Engineer: The target is a hemerythrin family protein from Geothrix, possibly a single domain of it: MWFSKQISAPEPKQPFFAWSSEEHSVGIRVFDQEHQRLVALMSQVHIALMEKHDRTLALERLEFLIAQARSHFDHEEGVMGNIEFAERDAHMAEHTALIEQANALLQKVQNGSLSALAISAFLKDWLSHMQILDRKYVATMRRHGLR

The starting design is a 94-residue minibinder: SLREDFLAYLGSLSLEDLEALARLFKNPGDPEWYALYRRVRRFANGEIDADIDSEEFREFREEFYDYIAEKRPDEFRYFLSSQYGEEFRRFARR

Where do they meet?

Analyst: Binder helix 2 lies against the target's F16 and its helical stretch from L117 to D125. Binder helices 5 and 6 cover the target's Q14 to F16 loop, along with H46, M50, E51 and H53. All the structures and changes in binding here are computed predictions, and none is a measurement.

Engineer: What happens with R72K in a binder loop and Q83R in helix 6?

Analyst: The variant is predicted to bind more tightly and becomes the current lead. Q83 rests against the target's M50 and H53. R83 keeps that packing and adds hydrogen bonds to H53 and the backbone of L49, which suits a long side chain tipped with donors. Position 72 stays positive, near the target's like-charged K124. The new bonds are the likelier cause, but neither edit is made alone.

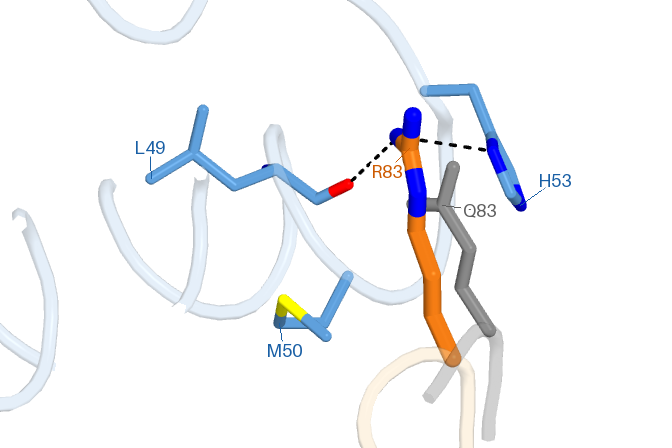
Q83R beside the target's L49, M50 and H53, with the old side chain gray, the new one orange and target residues blue. In every panel, a dashed line is a polar contact in that particular model; the text counts only contacts that most of the models share.

Engineer: And D74W, in helix 5?

Analyst: Predicted binding is essentially unchanged, so the current lead stays. Aspartate only grazes the target's P15, and the much larger tryptophan does no more.

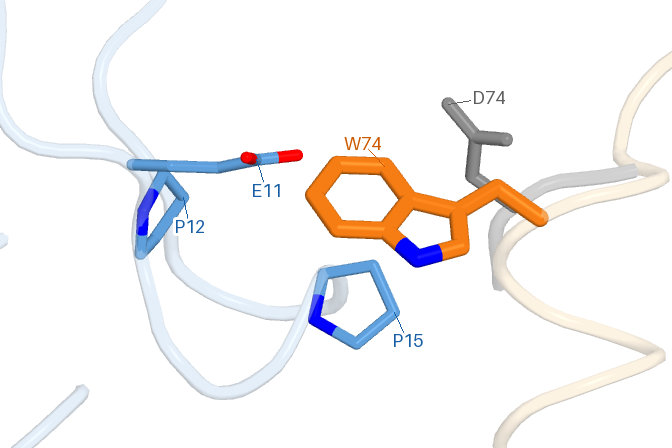
D74W with the target's E11, P12 and P15.

Engineer: What about E75L and Y78A, in the same helix?

Analyst: The modelled interface deteriorates, and both are dropped. E75 packs against the target's P15 and F16, whereas L75 just brushes K124. Y78 lies along Q14, P15, F16 and H46 and hydrogen-bonds to H46 and E51, while alanine makes no lasting contact. The binder shifts: its D17 and A20 gain contacts around the target's S115 to A118, but its R23, L24 and F25 lose packing. Together, the replaced side chains probably hold it against the target's loop.

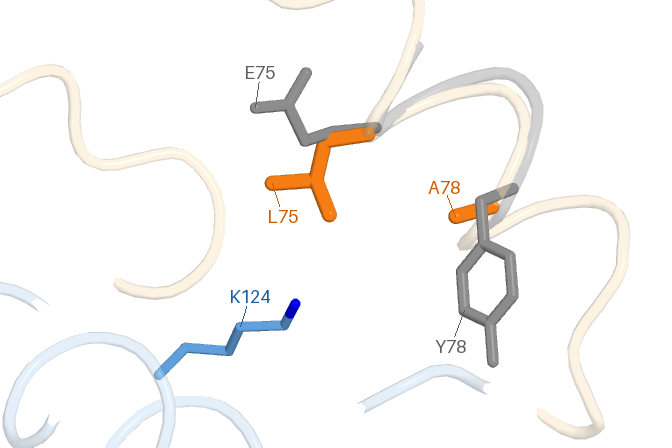
Y78A and E75L with the target's K124.

Engineer: How does L24Y, in helix 2, fare?

Analyst: It is predicted to bind far more weakly and is discarded. L24 nestles among the target's F16, L117 and S120, but with tyrosine there is no reliable placement of the binder. A longer, rigid ring with a polar tip may not fit that space.

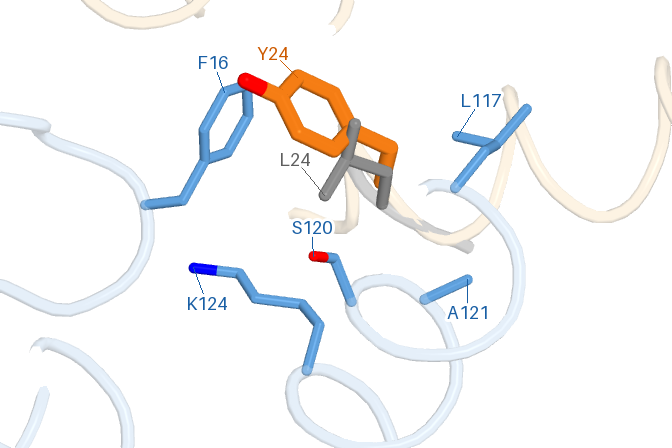
L24Y with the target's F16, L117, S120, A121 and K124.

Engineer: And D17E, earlier in that helix?

Analyst: The modelled interface is about as good as before, so D17 stays. The edit keeps the charge and adds a methylene, and either side chain only skims the target's L117.

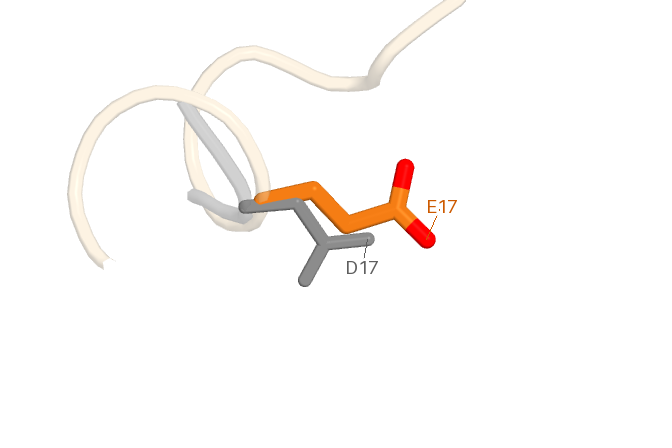
A close-up of D17E, with no target residue near enough to draw.

Engineer: What does L13F do, in the loop before helix 2?

Analyst: This variant is predicted to bind better and takes over as the current lead. Neither leucine nor phenylalanine touches the target consistently, so the contacts don't explain the gain.

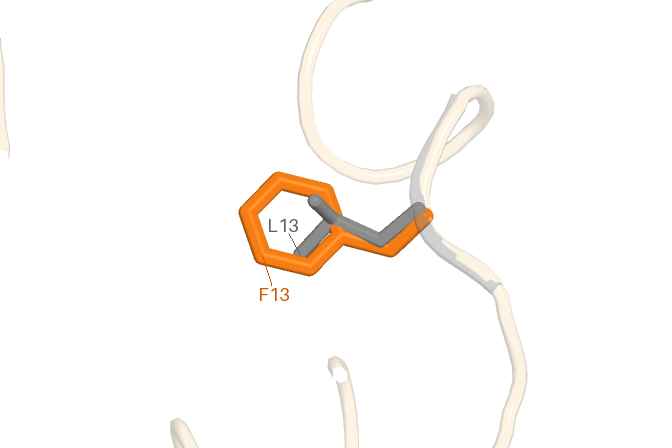
A close-up of L13F, with no target residue near enough to draw.

Engineer: Suppose helix 2 takes D17R and L21F together.

Analyst: The pair is computed to be highly unfavorable and is not kept. Both original residues lightly touch the target's L117, and the variant has no dependable docking position. Charge reversal or crowding by the ring could be responsible.

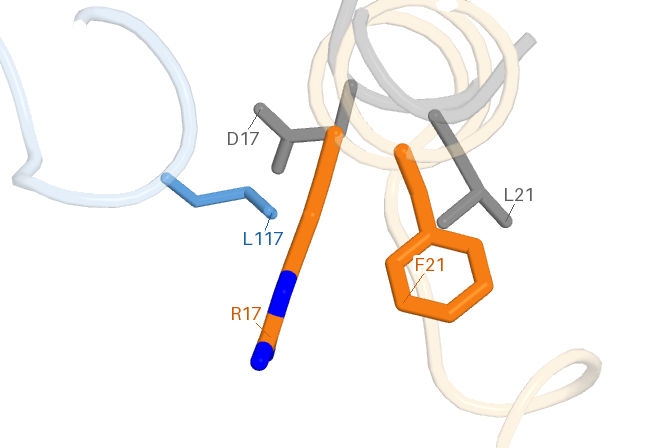
D17R and L21F with the target's L117.

Engineer: What about K26Y, in the loop after helix 2?

Analyst: Predicted binding is much worse, so lysine stays. K26 forms a salt bridge with the target's D125, and both packs against S128 and hydrogen-bonds to it. With tyrosine, the binding arrangement becomes uncertain. A neutral ring cannot pair with D125 as lysine does, though its bulk may also matter.

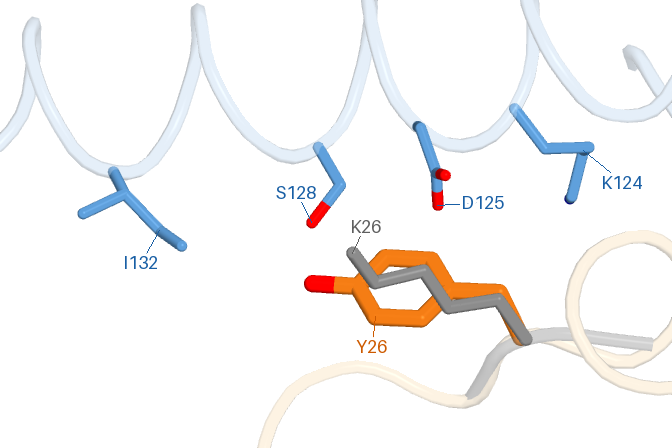
K26Y with the target's K124, D125, S128 and I132.

Engineer: And P28H, in that same loop?

Analyst: The modelled interface deteriorates sharply, and the edit is rejected. P28 rests on the target's E23, while the histidine variant yields no trustworthy complex. Proline restricts the backbone, so it may help shape this loop.

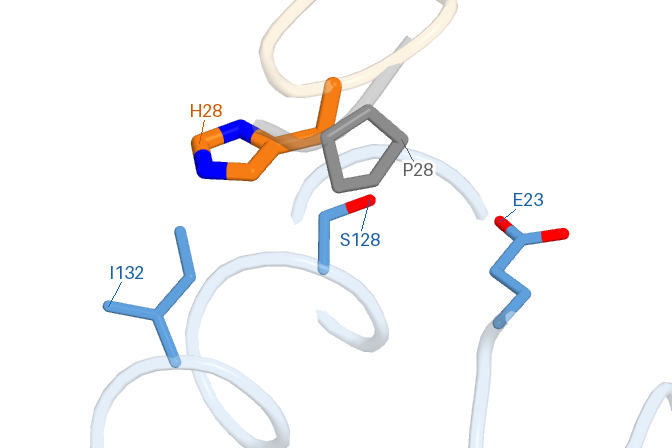
P28H with the target's E23, S128 and I132.

Engineer: How do A20I and R23L, both in helix 2, turn out?

Analyst: Together they are predicted to bind far worse, and neither is carried forward. A20 sits against the target's L117, while R23 lies on A121 and forms a salt bridge with D125. The variant cannot be placed with confidence. Branched isoleucine may crowd L117, and leucine has no charge to offer D125, but the effects can't be separated.

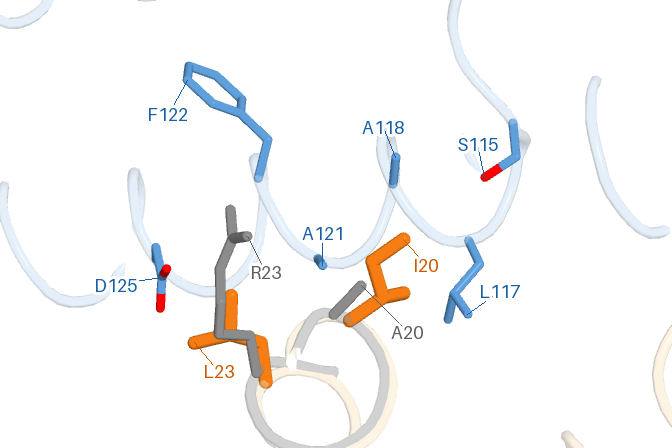
A20I and R23L with target residues including L117, A121 and D125.

Engineer: What does Y78F do, in helix 5?

Analyst: It is predicted to bind much more weakly, so tyrosine stays. Y78 packs along the target's Q14 to F16 and H46, and hydrogen-bonds to E51. Phenylalanine lacks only the hydroxyl, yet no convincing binding mode remains. That suggests the hydroxyl matters, and Y78A removes it too. The contacts don't explain why that earlier pair of edits suffers less.

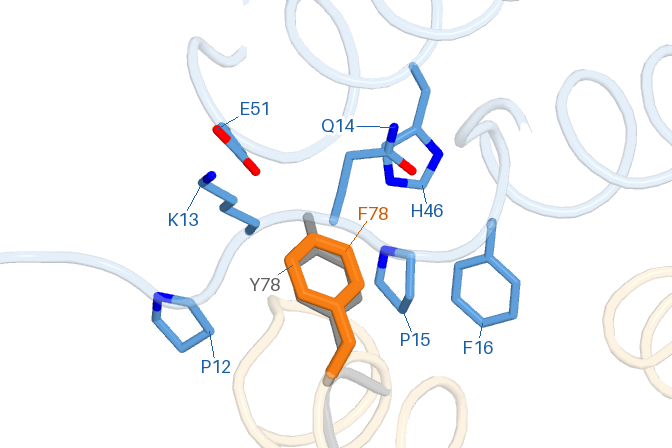
Y78F with target residues including P15, F16, H46 and E51.

Engineer: And Y78F combined with F25R, in helix 2?

Analyst: This is computed to be very unfavorable too, with no settled position on the target, and the current lead stands. F25 packs against the target's F16, a nonpolar ring that probably suits arginine less well. But Y78F already does comparable damage alone, so the cost of F25R is unknown.

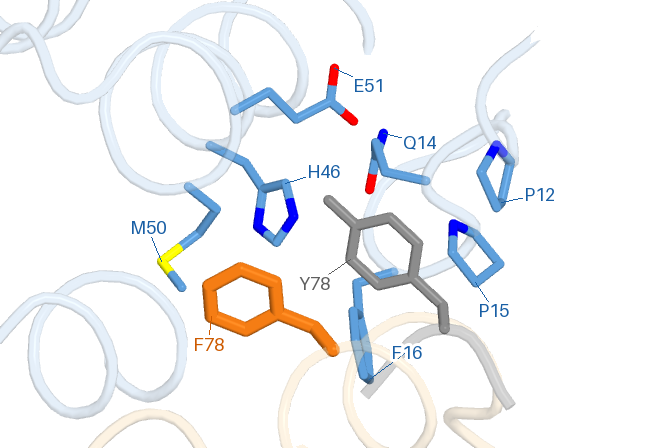
Y78F with target residues including F16, H46, M50 and E51.

Engineer: What about L21M in helix 2 with R83I in helix 6?

Analyst: The modelled interface deteriorates badly, and both are set aside. L21 only brushes the target's L117, whereas R83 packs against M50 and H53 and hydrogen-bonds to H53 and the L49 backbone. The variant has no credible bound arrangement. Isoleucine's side chain cannot make those bonds, a plausible cause, though L21M may contribute.

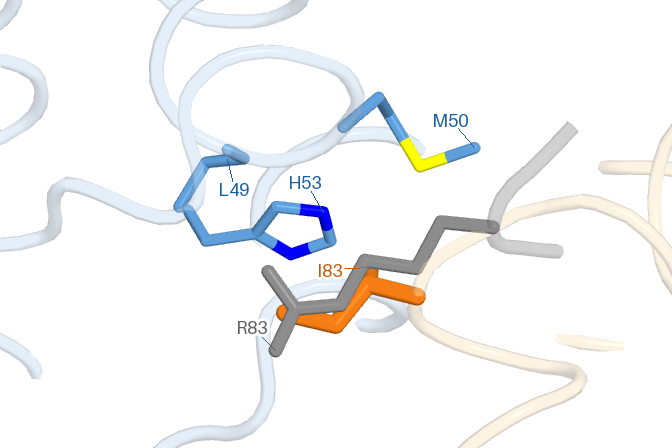
R83I with the target's L49, M50 and H53.

Engineer: And A20Y with R83Q, in those same helices?

Analyst: The variant is predicted to bind far more weakly and is not adopted. Its placement is unreliable, where the current lead has A20 against the target's L117 and R83 bonded to L49 and H53. The starting design docks with glutamine at 83, so suspicion falls on tyrosine's bulk at 20, although that edit is not isolated.

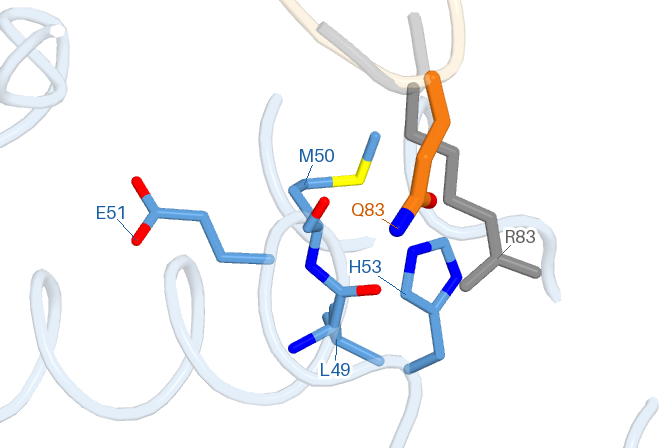
R83Q with the target's L49, M50, E51 and H53.

Engineer: What happens with L7I in helix 1 and E59R in helix 4?

Analyst: The modelled interface improves, making this the current lead. Neither position contacts the target steadily, before or after. Elsewhere, binder F13 now packs against the target's L117, D17 hydrogen-bonds to S115, and L24 trades L117 for H46. Binder K26 loses its D125 salt bridge and its packing on S128. The effect looks indirect and can't be assigned to either edit.

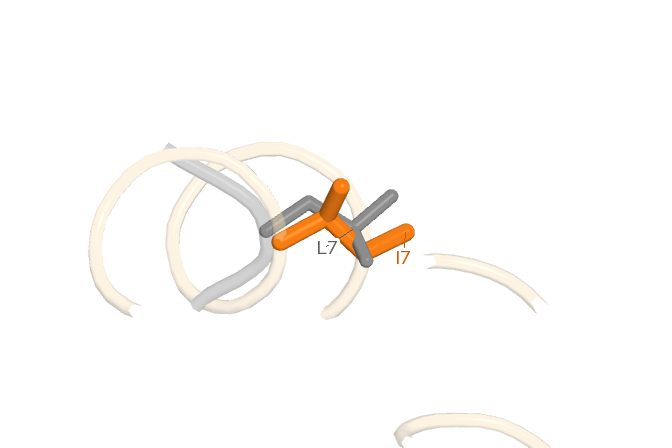
A close-up of L7I, with no target residue near enough to draw.

Engineer: Which design is best overall?

Analyst: That one, carrying L7I, L13F, E59R, R72K and Q83R. It is predicted to bind far more tightly than the start, with a confidently modelled interface. Its sequence is: SLREDFIAYLGSFSLEDLEALARLFKNPGDPEWYALYRRVRRFANGEIDADIDSEEFRRFREEFYDYIAEKKPDEFRYFLSSRYGEEFRRFARR

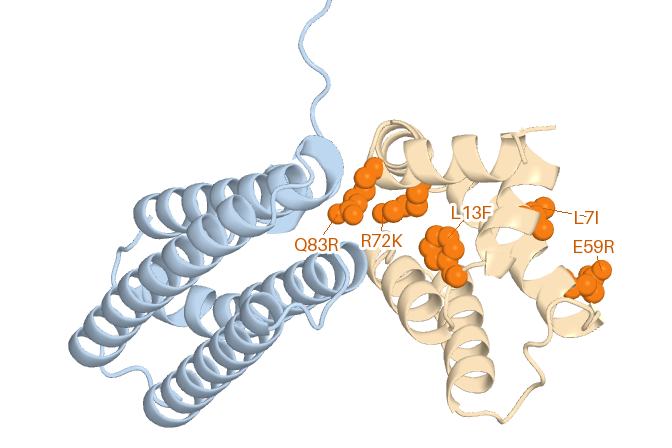
The whole final complex, with the target pale blue, the binder pale orange and side chains that differ from the start as orange spheres.

Engineer: So what does this target want from a binder?

Analyst: The predictions favor nonpolar packing on the target's F16, M50 and L117, with polar partners around it. Binder L24 and F25 cover F16, F79 and Y84 meet M50, and F13, A20, L21 and Y84 gather around L117. They favor tyrosine at binder 78, with a hydroxyl for the target's E51, and E75 lying along P15 and F16. Arginine appears to suit binder 83, reaching the target's L49 backbone and H53, and binder 23, pairing with D125, though the evidence comes from paired edits.

They disfavor phenylalanine at binder 78, tyrosine at 24 or 26, histidine at 28 and probably bulk at 20. K26 is worth keeping over tyrosine even though its salt bridge proves dispensable. Swaps at the rim, D17E and D74W, change little, while edits without direct contacts can help in ways the modelled interface doesn't fully explain.